Redesigning a minibinder against a Nitratireductor DUF3168 domain-containing protein

Target sequence: MASPLLELQGAVFSALSQDAQLTGLIGPGKLHDLTPAELAFPYITFGRVTRHDWGTASEEGAEILFSLHVWSRKRGKAEALEVMERVTAILHDRPLALAEHHLINLRVEQEALSFNADLDAFHGSLRLRAVVEIAAG

Starting binder, 88 residues: DIKIRIIDDKTAELAVPIGNRILAYILKKGKRHLYVYDKKTGKLREIKSVREIEKIAQSFSEDERRQFYEFVDLQNELYYRLKEKLAQ

The two are predicted to dock like this:
């Protein structure tokens, strides 16, 4: 049985990487699962993922909480906010196709922006909530 | 307040009043049945789909949703504990 977490992350990656406006803001090849050692700003990383069982007697389901992190250095907070706003437009309340499972809901639930002194960069954080119906297999 | 009743080592019931509704899980024979009782209409129904659980969750205020999540977490903990005993 395919992982609903892997399917969700893959669908999110596809939606973000295929968006021309986002690519215009951050450049191609800027979506990463782990922070790369040598990557020019701006870029986006996938963060923490948790899963809660959302099932019934008749159906299996999952609530999936995950984060996306925007890293940027230009124009103070403006670049990070523009990227965060575009990511939200791509994902919030949008239907994403999963391979086997079915996405019921996807929402951006929290946004935060701070300056990271160690990286000399702005850090935008988006927390997302998804509910997935898990296929019987 | 969440009420829990352990019937035996394979059966439990949980209930919580949230707003105008009472939600109840009945954990029995390796299954978990969710019911919703509407206090105003007196109607009881079983929630059988993930879509309906999500619809219920979205209907709650912020405080009500917190109660619901706590309820779901307790139910999950008991459900898996009871399933483990059934496998013995």
């Amino acid at each position: 049985m395919a992982s609903p977490l892997l399917e969700l992350q893959g669908a999110v990656f596809s939606a973000l990487s295929q968006d021309a406006q986002l690519t215009g803001l951050i450049g191609p090849g800027k979506l990463h699962d782990l922070t790369p050692a040598e990557l020019a700003f701006p870029y986006i990383t996938f963060g923490r993922v948790t899963r809660h069982d959302w099932g019934t007697a008749s159906e299996e389901g999952a609530e999936i909480l995950f984060s996306l992190h925007v890293w940027s250095r230009k124009r103070g907070k403006a670049e990070a906010l523009e990227v965060m706003e575009r990511v939200t437009a791509i994902l919030h309340d949008r239907p994403l196709a999963l391979a086997e499972h079915h996405l019921i809901n996807l929402r951006v639930e929290q946004e935060a922006l701070s300056f990271n002194a160690d990286l000399d960069a702005f850090h935008g954080s988006l927390r997302l909530r998804a509910v997935v119906e898990i296929a019987a297999g | 307040d969440i009420k829990i009743r352990i019937i035996d080592d394979k059966t439990a019931e949980l209930a919580v009043p949230i707003g105008n509704r009472i939600l109840a899980y009945i954990l029995k024979k390796g299954k978990r049945h969710l019911y919703v009782y509407d206090k105003k209409t007196g109607k009881l129904r079983e929630i059988k789909s993930v879509r309906e659980i999500e619809k219920i969750a979205q209907s709650f205020s912020e405080d009500e949703r917190r109660q619901f999540y706590e309820f779901v977490d307790l139910q999950n903990e008991l459900y898996y504990r009871l399933k483990e005993k059934l496998a013995q």

The site is a target loop, Trp54 to Glu60, and the strands beside it. Binder residues Ile53, Phe68, Tyr69 and Val72, from two helices, gather around target Trp54. Binder Arg32, Asn76 and Tyr80 make polar contacts with target Asp53, while binder Glu54 forms a salt bridge with target Arg129. All structures and outcomes here are computed, with no experimental confirmation.

Every replacement is in the binder, and each mutant is built from and compared with the reference, the best design so far.

1. In terms of binding the target, p.Ile47Val is predicted to make the binder superior to the starting design. This strand position loses a methyl group and still only grazes target Thr56. Binder Val50 trades target Ile104 for Glu133, and binder Phe68 eases away from target Trp54, but neither shift clearly explains the gain. The mutant becomes the reference.

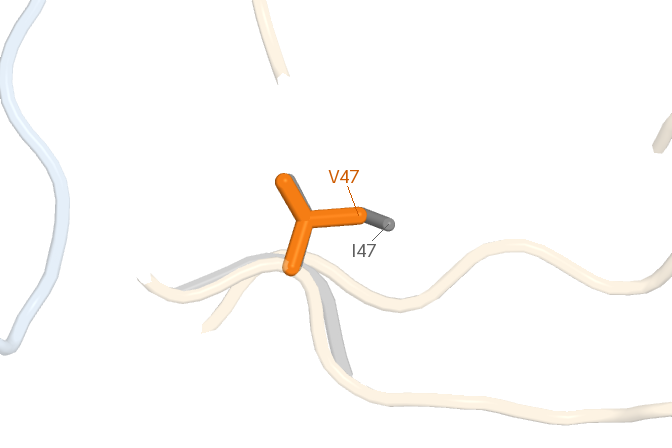
The p.Ile47Val replacement, old side chain gray and new one orange, with no target residue (blue in close-ups) near enough to draw. In every panel, a dashed line is a polar contact in that particular model; a bond that most other predictions lack is treated as absent in the text.

2. For the p.Ser49Gln mutant, predicted affinity stays about level. The loop serine only brushes target Thr56 and Glu59, whereas the longer glutamine rests against that glutamate. Binder Arg51 gains a salt bridge to target Glu133 as binder Val50 loses contact with it, so the changes may cancel. Ser49 stays.

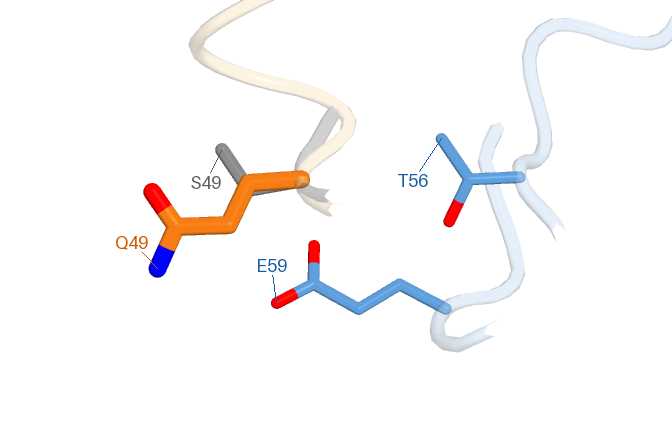
The p.Ser49Gln replacement beside target Thr56 and Glu59.

3. With p.Val50Pro, the modelled hold on the target is neither tighter nor looser. In the first helix, valine hydrogen-bonds through its backbone to target Glu59 and touches target Gly61 and Glu133. Proline lacks that bond but lies against target Trp54, Glu59 and Gly61, apparently an even trade. The reference is unchanged.

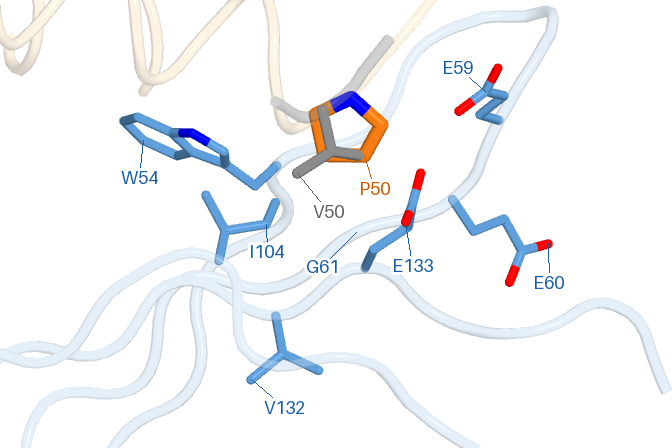
The p.Val50Pro replacement among target residues including Trp54, Glu59, Gly61 and Glu133.

4. The combination p.Lys48Glu + p.Ile53Gly + p.Phe68Asn is predicted to make the binder far inferior to the reference, and yields no reliable placement on the target. In the reference, the binder's Lys48 backbone bonds to target Thr56, its Ile53 covers target Trp54 and Thr56, and its Phe68 skims that tryptophan. Stripping away hydrophobic cover is a plausible cause, though no replacement can be singled out.

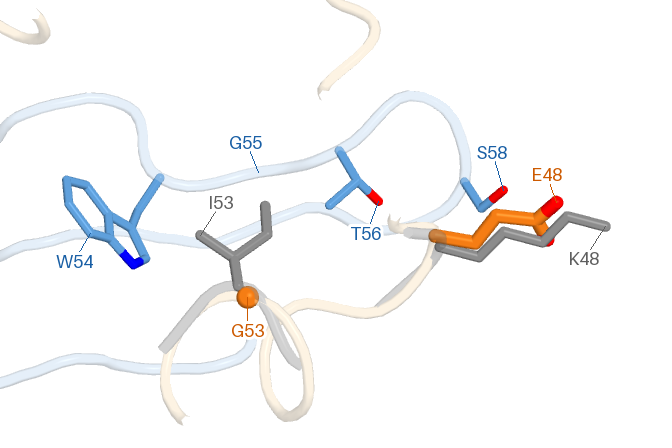
The p.Lys48Glu and p.Ile53Gly replacements with target Trp54, Gly55, Thr56 and Ser58.

5. For p.Arg32Tyr + p.Arg51Tyr + p.Tyr69Trp, predicted affinity falls steeply. Aromatic rings displace binder Arg32, which pairs with target Asp53, and binder Arg51, which leans on target Ile104. A bulkier ring replaces binder Tyr69 beside target Trp54 and Arg129. Lost charge or crowding could be responsible, but the modelled complex is too uncertain to tell.

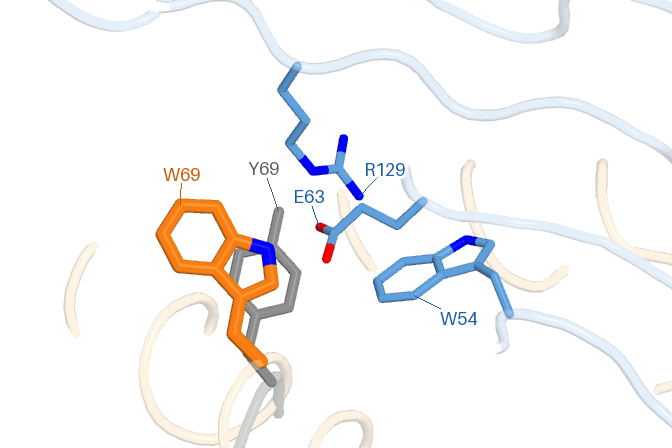
The p.Tyr69Trp replacement with target Trp54, Glu63 and Arg129.

6. With p.Val72Phe, the computed hold is about the same. Valine in the second helix touches target Trp54, and phenylalanine reaches target Asp53 as well, while binder Asn76 loses its packing against that aspartate. There seems to be room for a ring but little reward, and Val72 stays.

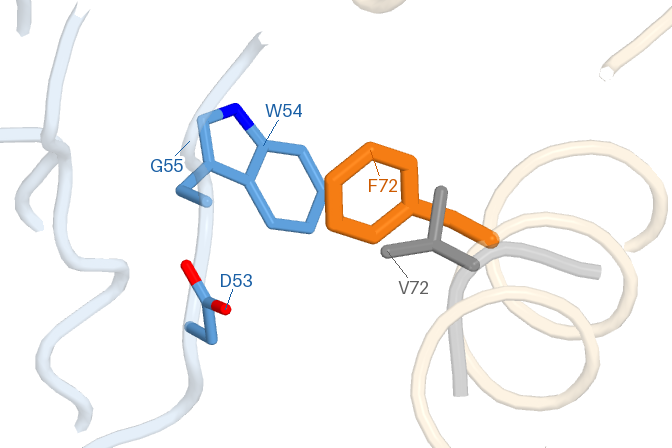
The p.Val72Phe replacement next to target Asp53, Trp54 and Gly55.

7. In predicted binding, p.Phe68Leu leaves the design far inferior to the reference. No dependable bound arrangement emerges, although this second-helix phenylalanine only skims target Trp54. So light a contact does not explain the loss; the ring may help support the binder's own fold.

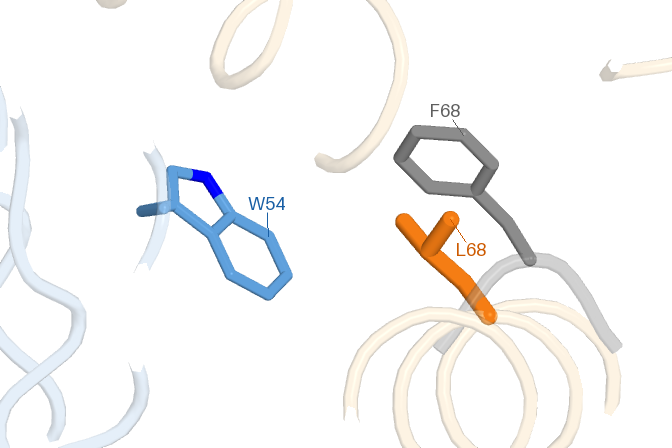
The p.Phe68Leu replacement beside target Trp54.

8. For p.Tyr69Ile, expected affinity falls relative to the reference. Tyrosine lies against target Trp54 and Arg129 and hydrogen-bonds to the arginine. Isoleucine keeps the tryptophan contact and meets target His52, but has neither the reach nor the hydroxyl of tyrosine. Losing the arginine may account for the drop, along with binder Tyr80 no longer resting against target Asp53.

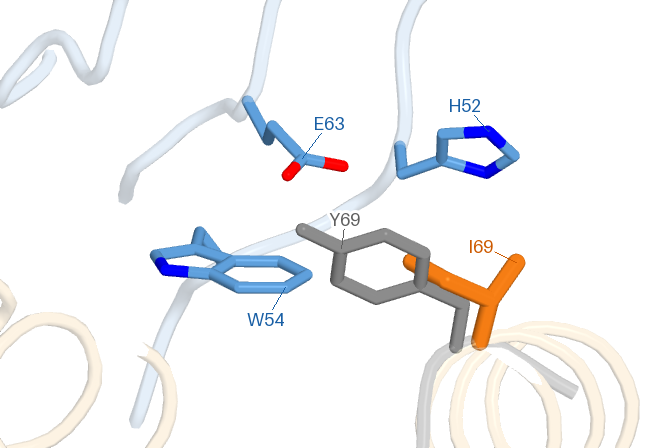
The p.Tyr69Ile replacement, with the old binder overlaid on the new pose, near target His52, Trp54 and Glu63.

9. With p.Val50Asn, the modelled hold is much looser, and the binder's position becomes uncertain. A polar amide replaces the valine that sits against target Gly61 and Glu133. Since proline is tolerated here, the position probably prefers a compact nonpolar side chain.

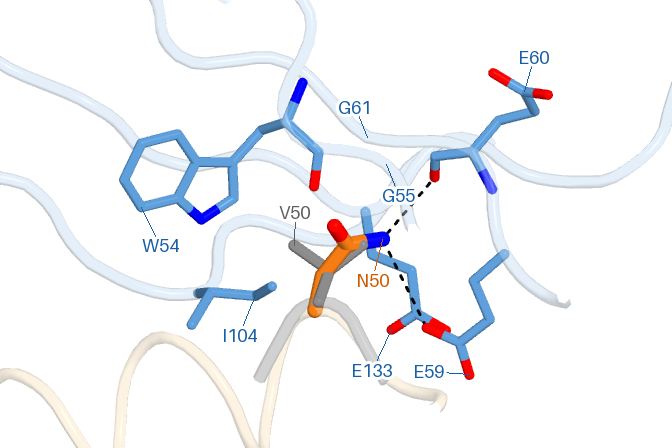
The p.Val50Asn replacement among target residues including Trp54, Glu59, Gly61 and Glu133.

10. The replacement p.Gln58His is predicted to make the binder inferior to the reference. This first-helix glutamine lightly touches target Asn105, Arg107 and Arg129. Histidine gains a hydrogen bond to the asparagine, but binder Glu54 loses its packing there, and binder Val50 slips off target Gly61 and Glu133. The new bond seems not to repay the lost packing.

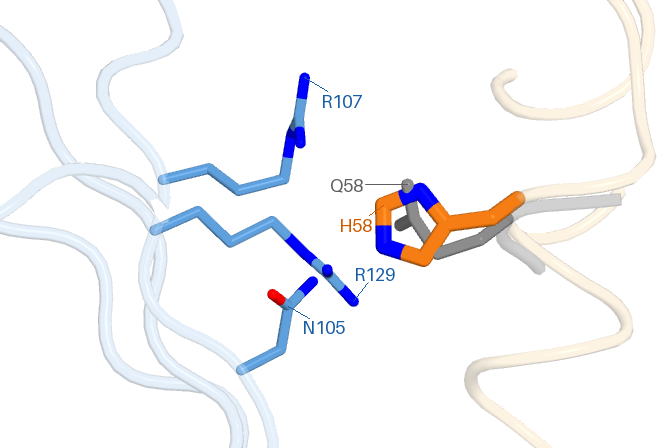
The p.Gln58His replacement facing target Asn105, Arg107 and Arg129.

11. For p.Ile53Leu, predicted affinity rises. Both isomers sit against target Trp54 and Thr56, and binder Val50 now also packs against target Glu59. Leucine branches farther from the backbone and generally suits helices better, which may help the first helix settle onto the target loop. This mutant is the new reference.

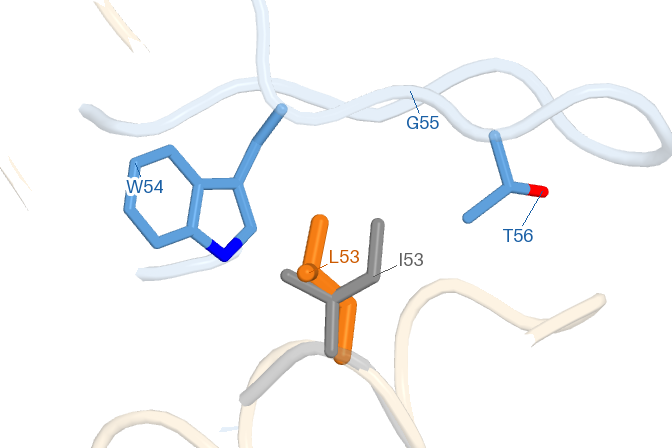
The p.Ile53Leu replacement with target Trp54, Gly55 and Thr56.

12. With p.Lys48Leu + p.Ser49Thr + p.Val50Pro, the computed hold is tighter, and all three enter the reference. Binder Leu48 keeps the backbone bond to target Thr56 and adds backbone bonding to target Ser58, while binder Thr49, like serine, makes only glancing contacts. Binder Pro50 bonds through its backbone to target Trp54 instead of Glu59 and adds packing against target Thr56. Binder Ala57 now touches target Trp54, and binder Arg32 and His33 release target Ala57. The target loop appears to be seated differently. Proline alone was neutral in an earlier reference, so no single replacement earns the credit.

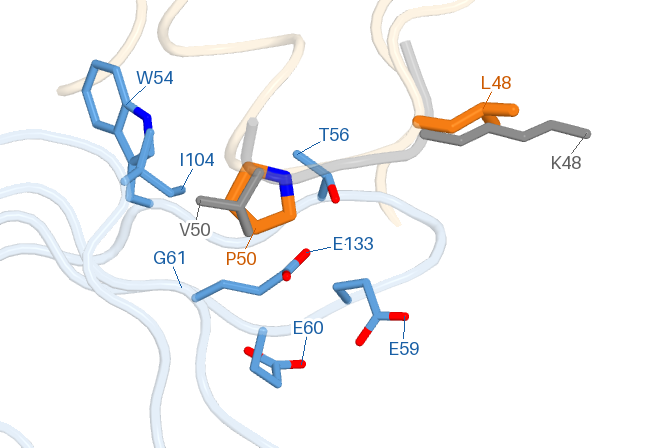
The p.Val50Pro and p.Lys48Leu replacements with target residues including Trp54, Thr56, Glu59 and Glu133.

13. In predicted binding, p.Arg32Tyr makes the design far inferior to the reference. From its strand, arginine forms salt bridges with target Asp53 and Glu60 and touches target Gly55. Neutral tyrosine makes only a backbone bond to target Ala57. The bonds from binder Leu48 to target Ser58 and from binder Pro50 to target Trp54 also vanish, suggesting that the positive charge helps position this acidic loop.

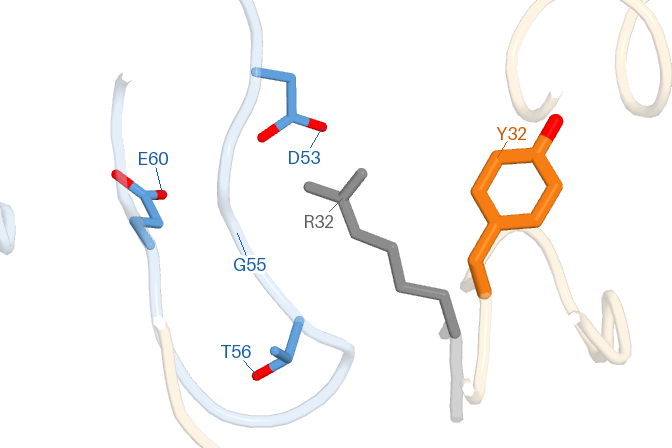
The p.Arg32Tyr replacement with target Asp53, Gly55, Thr56 and Glu60.

14. For p.Arg32Pro, expected affinity falls sharply, with no trustworthy model of the complex. Proline cannot pair with target Asp53 or Glu60 and may also distort the binder's strand. That tyrosine fares badly too points to the loss of arginine as a shared cause.

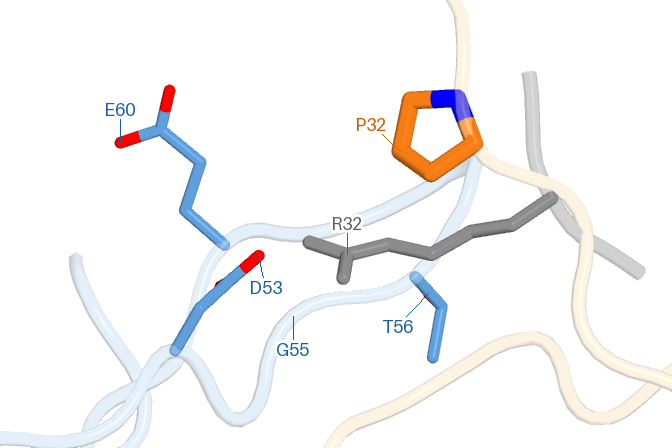
The p.Arg32Pro replacement with target Asp53, Gly55, Thr56 and Glu60.

15. With p.Leu53Ile + p.Tyr79Phe + p.Tyr80Leu, the modelled hold is far looser. Binder residue 53 still meets target Trp54 and Thr56, and binder residue 79 has no lasting target contact in either form. Leucine at binder position 80 gives up tyrosine's hydrogen bond and packing with target Asp53. The binder's backbone bonds to target Ser58 and Trp54 disappear as well. Any of the replacements could contribute.

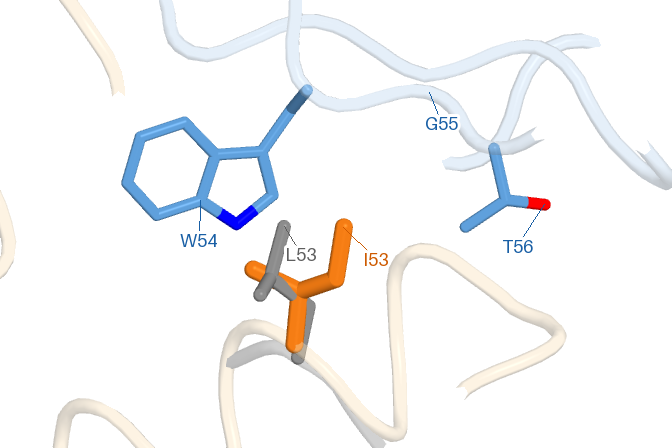
The p.Leu53Ile replacement with target Trp54, Gly55 and Thr56.

16. The replacement p.Tyr79Lys is predicted to leave the binder far inferior to the reference. Neither side chain at this second-helix position steadily touches the target, so direct contacts offer no explanation. The effect may be indirect: binder Leu48 loses its bond to the backbone of target Ser58, binder Pro50 loses its bond to target Trp54, and binder Arg32 and His33 return to target Ala57.

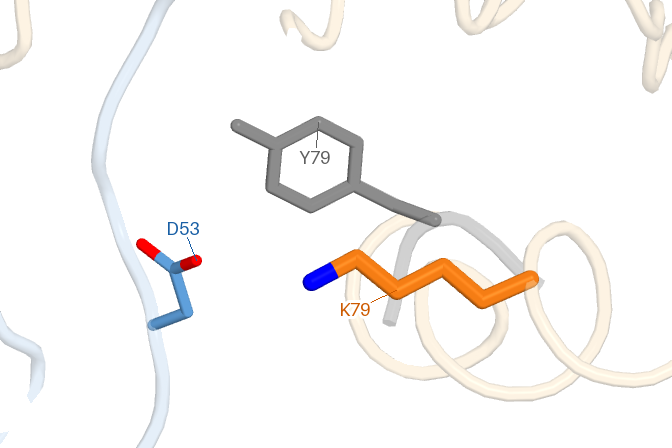
The p.Tyr79Lys replacement with target Asp53.

The best design overall is mutant 12, which carries p.Ile47Val + p.Lys48Leu + p.Ser49Thr + p.Val50Pro + p.Ile53Leu. It is predicted to bind far better than the starting design, with a confidently modelled interface.

Final binder: DIKIRIIDDKTAELAVPIGNRILAYILKKGKRHLYVYDKKTGKLREVLTPRELEKIAQSFSEDERRQFYEFVDLQNELYYRLKEKLAQ

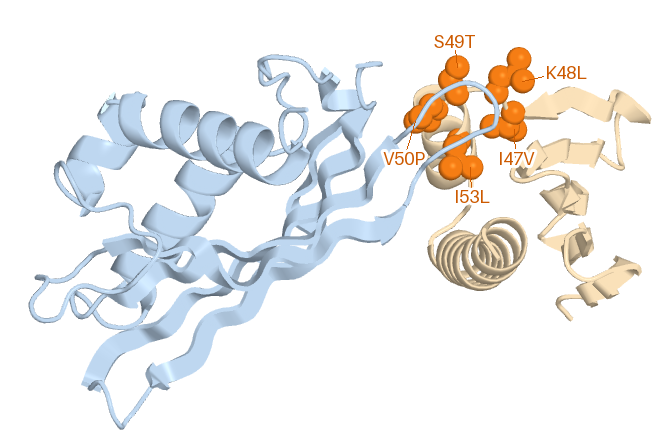
The whole final complex, target pale blue and binder pale orange, with side chains that differ from the start as orange spheres.

The predictions favor a binder that surrounds target Trp54 with nonpolar and aromatic side chains: leucine at 53, phenylalanine at 68, tyrosine at 69, and valine or phenylalanine at 72. They also favor binder Val47, followed by Leu48, Thr49 and Pro50 as a set whose backbone hydrogen-bonds to the target loop.

Around that center, the favored design supplies polar partners. Binder Arg32 pairs with target Asp53 and Glu60. Binder Glu54 pairs with target Arg129, and binder Asn76 and Tyr80 bond to target Asp53, though none of these three is tested alone. In the binder, the predictions argue against removing Arg32, swapping the rings at 68 or 69 for aliphatic side chains, and placing asparagine at 50, histidine at 58 or lysine at 79. A residue with little or no target contact is not necessarily free to change.